# Nanobody substitutions against a DUF2218 protein

The target is a DUF2218 domain-containing protein from Actinomycetes, possibly a single domain of it.

Target sequence: MTTHKTTLRSHADVSTPRGERWRKQLASHLGRRCEVVHDDDTITLLLAGGACAMTYDDTALHLAATGPDEGALSQVRHVIAVHLERFAADEGLHVVWDRA

Starting nanobody, numbered sequentially along the chain: DVQLVESGGGSVQAGGSLRLSCAASGKSYILSAMGWFRQAPGKEREGVAAGVPRSGSTYYADSVKGRFTVSLDNAENTVYLQMNSLKPEDTALYYCAAALLVGRDVLLPEDYDYWGQGTQVTVSS

In silico complex, binder last:
């Protein structure tokens, strides 16, 4: 039986002037429960069998979720969105994921 | 999203038993843990017992070990708490909770994402 590896991808650009703050809070809070990888200007959380890479600029927090299948990708997206929306409730942020 | 519905609370005399149940319904996200928390008047919410669906592992607060048993029915997405040898200090509002991701301490309330409304357990002398 041949196993076929694929990487599914999805991204979200979350409009906020506080991308650094929200990335730091996500990494600090979720990093107690998952591996956190720092590489140059990117922080990546390894969770739920997949990953979410985070960068930011002056206007947005950029999220890039990956997973080996639709279930893992969906779980990564949900864990990240639930926590970000809770932390940034005062800003009313809503994470909208694009298709890969 | 995930909805949690508790049942089984009530009043008993010290030494008695109660069984709580909690069914999770809604979106089929993978739950990392399901468990029970309690809050007595004037106290902070504390972890009581929890289970990890993937491994079947269970965790207990020291104050309830040997008296309480948590069990999971993964097919029905249901967690149970069998409470034996109840004491007046077990009186509290008991909450079912579920988490999408937990760390090393499975009984930390701040790691749980979904909460039931709570069911009262009252143990009289």
């Amino acid at each position: 039986m041949t196993t076929h590896k694929t990487t599914l991808r999805s991204h979200a650009d979350v409009s906020t002037p506080r991308g650094e703050r929200w990335r730091k809070q996500l990494a600090s809070h979720l990093g107690r429960r998952c591996e956190v990888v720092h590489d140059d200007d990117t922080i990546t959380l390894l969770l739920a069998g997949g990953a979410c890479a985070m960068t930011y600029d002056d206007t947005a927090l950029h999220l890039a979720a990956t997973g080996p299948d639709e279930g893992a990708l969906s779980q990564v997206r949900h864990v990240i969105a639930v926590h970000l929306e809770r932390f940034a409730a005062d800003e009313g942020l809503h994470v909208v994921w694009d298709r890969a | 999203d995930v909805q949690l519905v508790e049942s089984g609370g009530g009043s008993v005399q010290a030494g008695g038993s109660l069984r709580l149940s909690c069914a999770a319904s809604g979106k089929s996200y993978i739950l990392s843990a399901m468990g029970w928390f309690r809050q007595a008047p004037g106290k902070e919410r504390e972890g009581v017992a929890a289970g990890v669906p993937r491994s079947g592992s269970t965790y207990y607060a020291d104050s309830v070990k040997g008296r309480f048993t948590v069990s999971l029915d993964n097919a029905e997405n249901t967690v149970y708490l069998q409470m034996n040898s109840l004491k007046p200090e077990d009186t509290a509002l008991y909450y079912c909770a579920a988490a999408l991701l937990v760390g090393r301490d499975v009984l930390l309330p701040e790691d749980y994402d979904y909460w039931g409304q709570g069911t009262q357990v009252t143990v009289s002398s």

All structures and binding outcomes here come from prediction, and nothing has been measured.

## 1. Position 53

Changing P to I at position 53 gives a poorer predicted binder than the starting design, which remains the current lead. This CDR2 proline has no steady target contact, so the contacts do not explain why the mutant lacks a reliable pose.

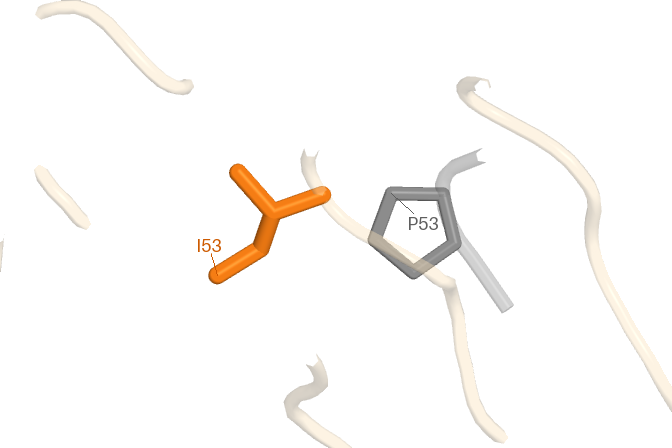
P to I at position 53, with no target residue near enough to draw; close-ups show old side chains gray, new ones orange and target residues blue. The close-ups each come from a single predicted structure, whose polar contacts are dashed; the text goes by what most predictions agree on, which may be fewer bonds.

## 2. Positions 101 and 111

Together, L to D at position 101 and D to Y at position 111 are strongly disfavored by the calculation. In the current lead, these CDR3 residues both pack against target R33 and make backbone hydrogen bonds to it. L101 also rests on target L47, while D111 forms salt bridges with target R32 and R33. The mutant docks uncertainly, plausibly because it gives up both nonpolar packing and charge pairing.

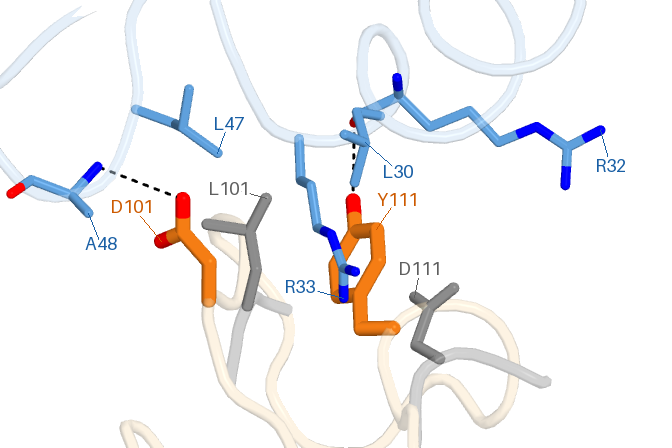
L to D at 101 and D to Y at 111, near target R32, R33 and L47.

## 3. Positions 101 and 111

L to M at position 101 with D to N at position 111 makes a poorer predicted binder, with no dependable pose. Methionine stays nonpolar and asparagine keeps aspartate's size, but a neutral amide cannot form salt bridges with the target's arginines. Either substitution could be responsible.

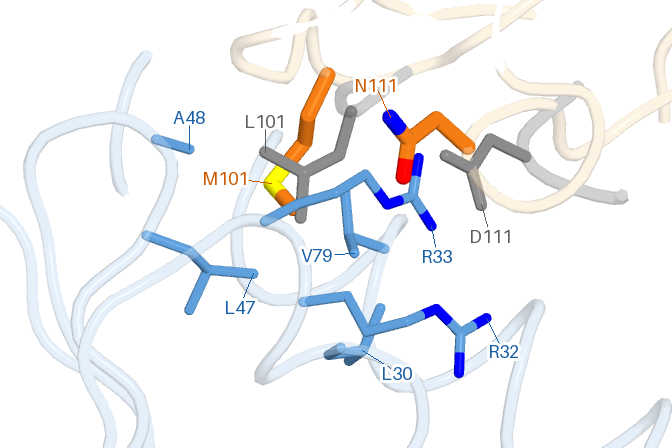
L to M at 101 and D to N at 111, near target R32, R33 and L47.

## 4. Position 108

L to A at position 108 leaves predicted binding about level, and is not kept. The CDR3 leucine only grazes target R32, and alanine makes no steady contact. Binder D113 gains a salt bridge with target R33, without a net benefit.

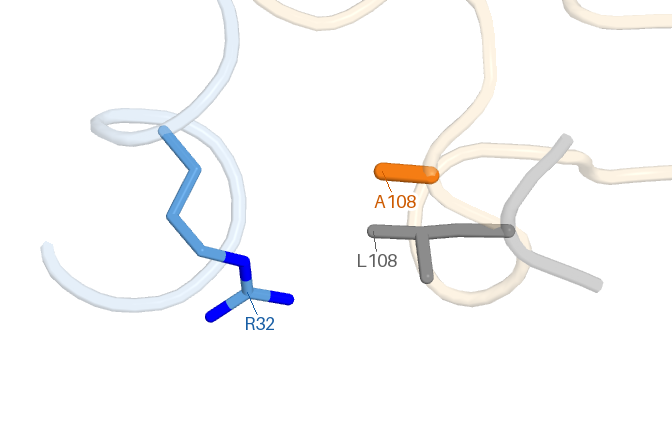
L to A at 108, beside target R32.

## 5. Positions 101 and 111

The calculation heavily disfavors L to Q at position 101 combined with D to W at position 111. No trustworthy pose emerges. Glutamine brings a polar group to the spot beside target L47, and tryptophan replaces the arginines' small acidic partner with a bulky neutral ring; both may contribute.

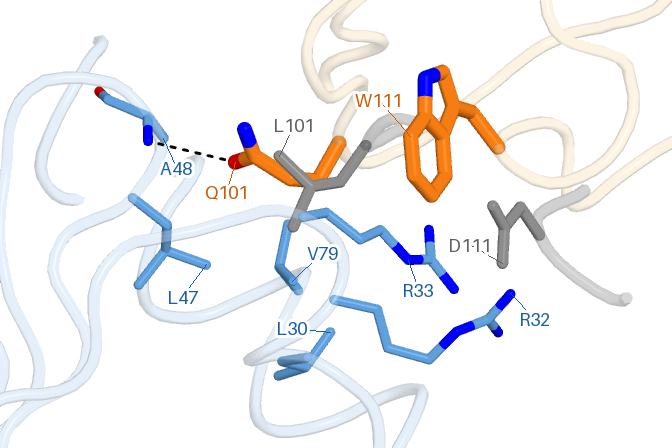
L to Q at 101 and D to W at 111, near target R32, R33 and L47.

## 6. Position 101

On its own, L to Y at position 101 yields a poorer predicted binder. The pose becomes uncertain even with binder D111 retained, suggesting that leucine's packing against target R33 and L47 depends on its particular size and shape.

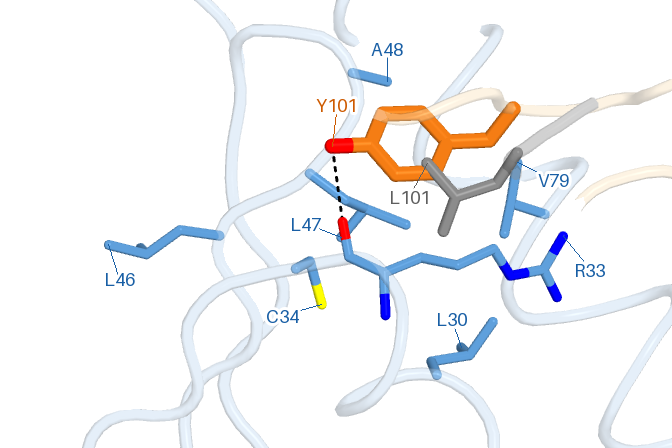
L to Y at 101, near target L30, R33, L47 and V79.

## 7. Positions 103 and 112

G to D at position 103 plus Y to Q at position 112 is disfavored by the calculation. In CDR3, G103 brushes target R32 and R33, while Y112 has no steady contact. An acid near arginines might seem attractive, yet the mutant finds no reliable pose. Altered loop shape is one possible cause.

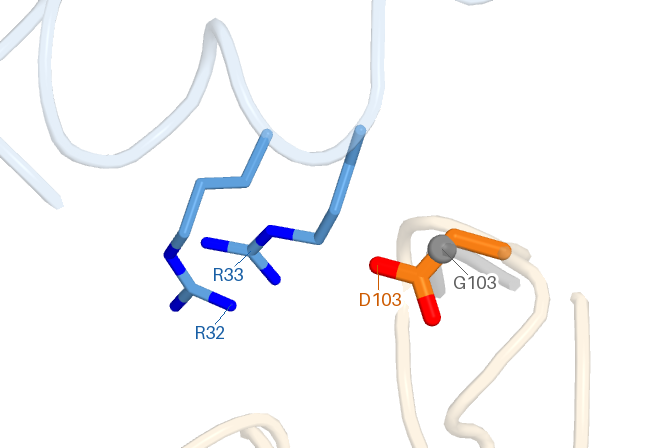
G to D at 103, overlaid on the earlier design's pose beside target R32 and R33.

## 8. Position 114

With Y to R at position 114, the nanobody is a much poorer predicted binder. The CDR3 tyrosine hydrogen-bonds to target H78, whereas the mutant cannot be placed with confidence. Losing the phenolic ring, or adding positive charge near an arginine-rich surface, could account for this.

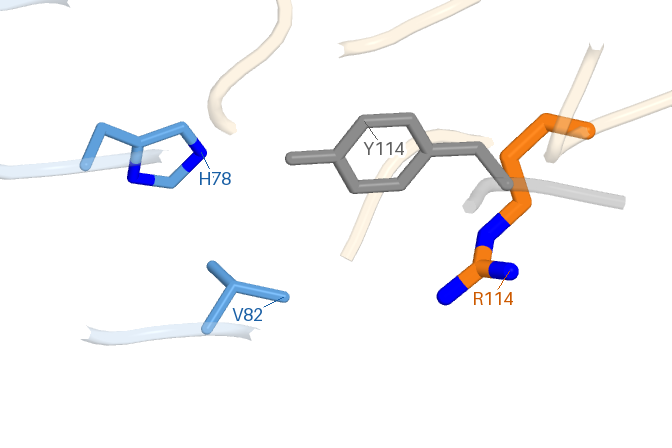
Y to R at 114, near target H78 and V82.

## 9. Positions 30 and 52

I to Y at position 30 with V to I at position 52 gives a better predicted binder, which becomes the current lead. In CDR1, I30 offers only a backbone hydrogen bond to target Q75. Tyrosine keeps it, hydrogen-bonds to target S74 and packs along S74, Q75 and H78, as suits a flat ring with a polar tip on a polar helix. Position 52, in CDR2, has no steady contact either way. Y30 is thus the likelier contributor, though it is not tested alone.

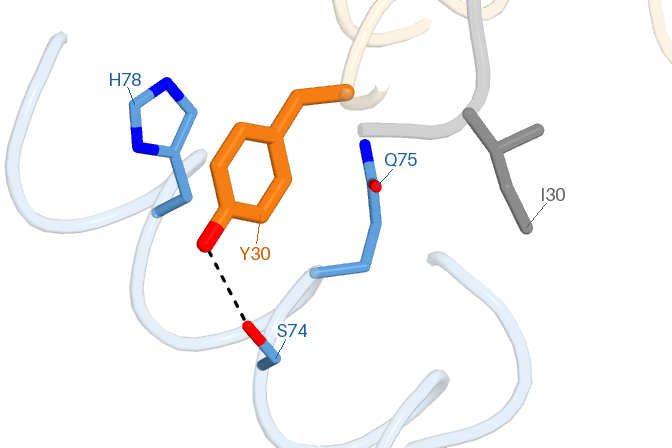
I to Y at 30, beside target S74, Q75 and H78.

## 10. Positions 102 and 111

V to W at position 102 and D to W at position 111 are together sharply disfavored by the calculation. In the current lead, CDR3's V102 only skims target R33, while D111 engages it through packing, a backbone hydrogen bond and a salt bridge. The mutant's placement is unreliable, perhaps through crowding and the lost charge.

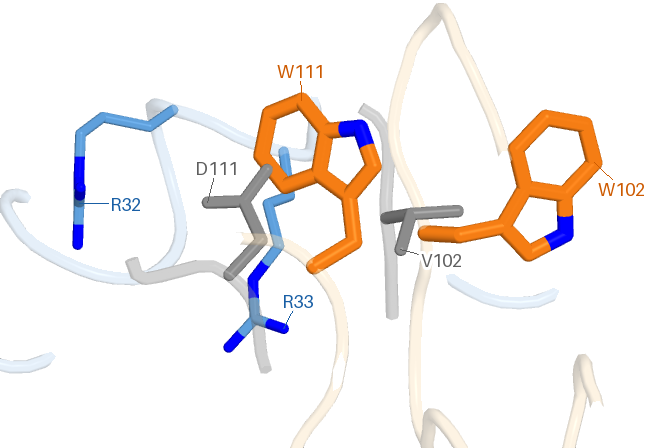
V to W at 102 and D to W at 111, near target R32 and R33.

## 11. Positions 30 and 101

A far poorer predicted binder results from Y to P at position 30 and L to G at position 101, and its pose is unresolved. Proline removes the ring lying along target S74, Q75 and H78 and constrains the backbone. Glycine leaves no side chain to meet target R33 and L47. Two patches are probably weakened at once.

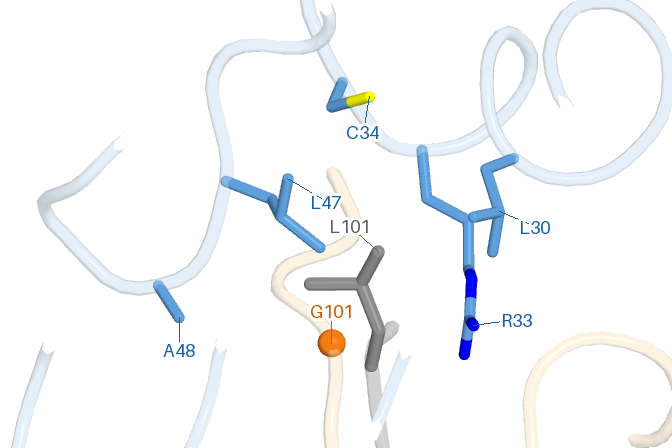
L to G at 101, near target L30, R33 and L47.

## 12. Positions 30 and 32

The calculation strongly disfavors Y to I at position 30 paired with S to Y at position 32, and no convincing pose appears. Isoleucine docks in the starting design, so losing Y30's contacts may not be the whole explanation. The new tyrosine could crowd target Q75, which CDR1's S32 only lightly touches.

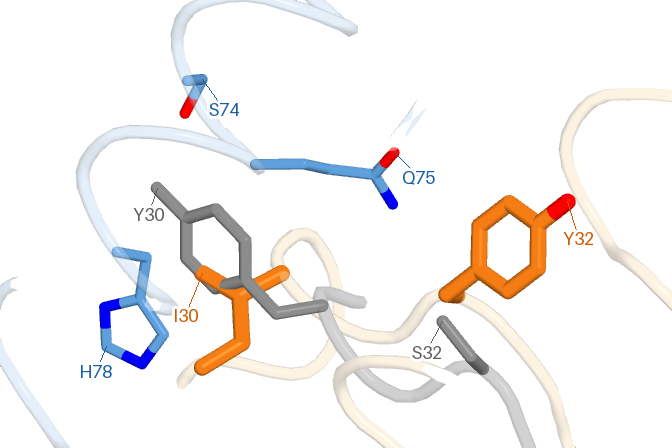
Y to I at 30 and S to Y at 32, near target S74, Q75 and H78.

## 13. Position 106

V to Q at position 106 makes a much better predicted binder and is carried forward as the current lead. Neither residue at this CDR3 position steadily contacts the target, but neighbors shift. Binder L101 gains packing on target V79, and binder E110 on target R32. Meanwhile, target R33 loses its backbone hydrogen bond with L101 and its salt bridge with D111. The effect seems indirect, perhaps a reseating of the loop.

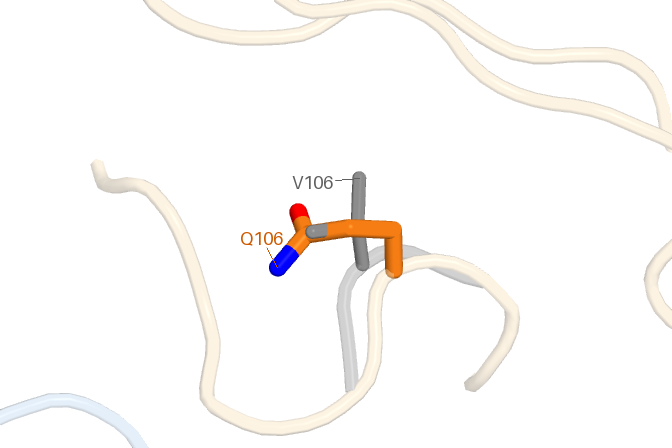
V to Q at 106, with no target residue near enough to draw.

## 14. Positions 53 and 55

The calculation is roughly indifferent to P to I at position 53 with S to T at position 55, so the current lead stands. Neither CDR2 position holds a target contact before or after. The penalty in mutant 1 therefore appears to depend on the surrounding sequence.

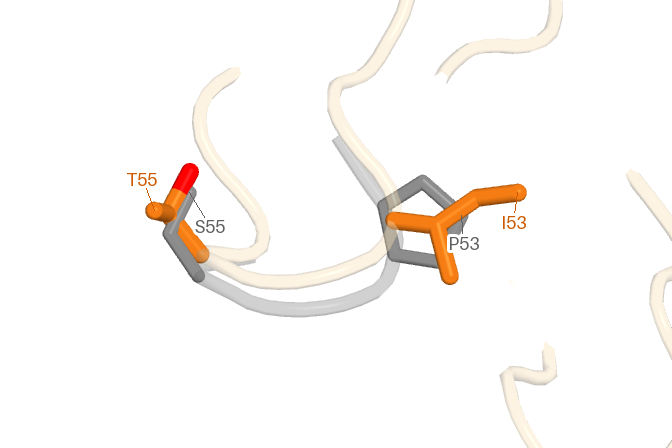
P to I at 53 and S to T at 55, with no target residue near enough to draw.

## 15. Position 108

L to Y at position 108 scarcely changes predicted binding and is set aside. Leucine's glancing contact with target R32 disappears, as does binder E110's packing there. With both alanine and tyrosine tolerated, this position seems peripheral.

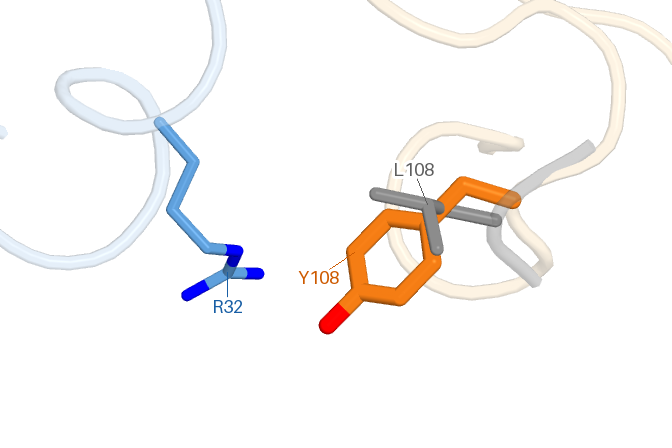
L to Y at 108, beside target R32.

## 16. Positions 30 and 101

Combining Y to I at position 30 with L to F at position 101 produces a markedly poorer predicted binder. I30 retains only the backbone hydrogen bond to target Q75. F101 keeps leucine's packing on target R33, L47, A48 and V79 and also reaches L30. However, binder E110 leaves target R32, and binder D111 loses its current salt bridge with R32 and its packing on R33. The larger ring may displace the loop, but its effect cannot be separated from losing Y30.

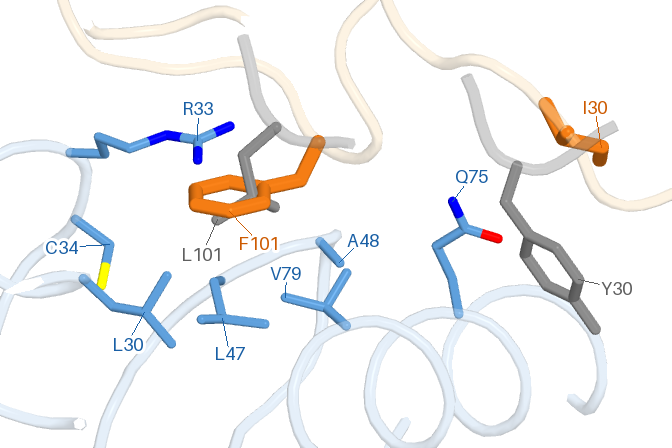
Y to I at 30 and L to F at 101, near target L30, R33, L47, Q75 and V79.

## 17. Positions 32 and 112

S to K at position 32 with Y to W at position 112 is favored by the calculation, and this mutant becomes the current lead. Where serine grazes target Q75, lysine's long, flexible chain packs against it. Position 112 still has no steady contact. The new packing is a plausible explanation, although tryptophan could help indirectly.

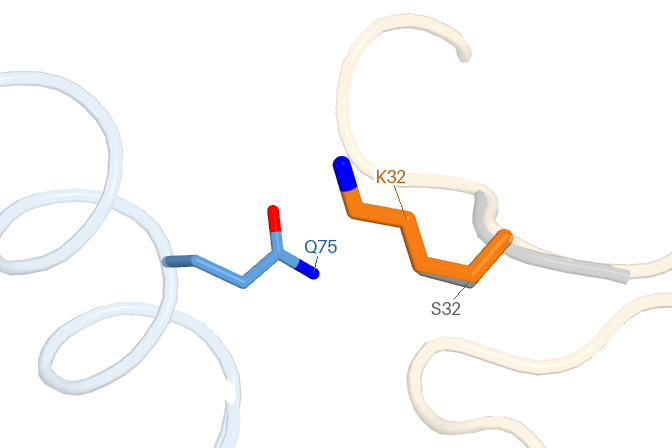
S to K at 32, beside target Q75.

## 18. Positions 113 and 114

D to N at position 113 together with Y to H at position 114 is heavily disfavored by the calculation. In the current lead, CDR3's D113 forms a salt bridge with target R33, a hydrogen bond to H83 and a backbone hydrogen bond to R86, while Y114 packs on target R86. The mutant has no secure pose, plausibly reflecting the lost charge, the smaller ring or both.

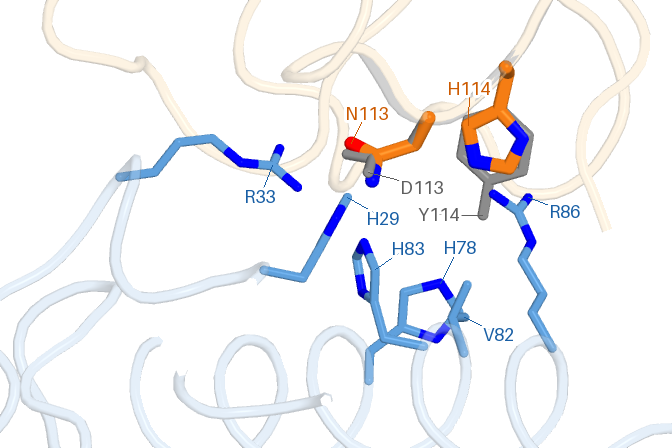
D to N at 113 and Y to H at 114, overlaid on the earlier design's pose near target R33, H83 and R86.

## What the target asks of a binder

Mutant 17 is the best design overall and a far better predicted binder than the start, with a confidently modelled interface. It carries the new residues Y30, K32, I52, Q106 and W112.

Final sequence: DVQLVESGGGSVQAGGSLRLSCAASGKSYYLKAMGWFRQAPGKEREGVAAGIPRSGSTYYADSVKGRFTVSLDNAENTVYLQMNSLKPEDTALYYCAAALLVGRDQLLPEDWDYWGQGTQVTVSS

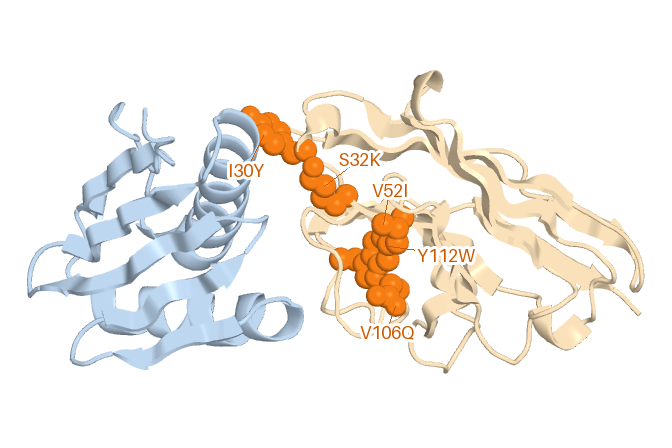
The final complex, with the target pale blue, the binder pale orange and side chains differing from the start as orange spheres.

The predictions favor acidic residues facing the target's arginines: binder D111 pairs with R32, D113 with R33 and framework D1 with R86. They also favor nonpolar packing, with binder L101 against target R33, L47, A48 and V79, and binder L100 against H78, V79 and V82.

Along the target helix, the preferred design places tyrosine at binder position 30 over S74, Q75 and H78, lysine at 32 against Q75, and tyrosine at 114 against R86. Glutamine at binder position 106 is favored despite making no steady contact, while position 108 is permissive.

The calculations argue against replacing binder L101, Y30 or Y114, or removing the charge at 111 or 113. Most of that evidence comes from paired substitutions; only tyrosine at 101 and arginine at 114 are disfavored in isolation.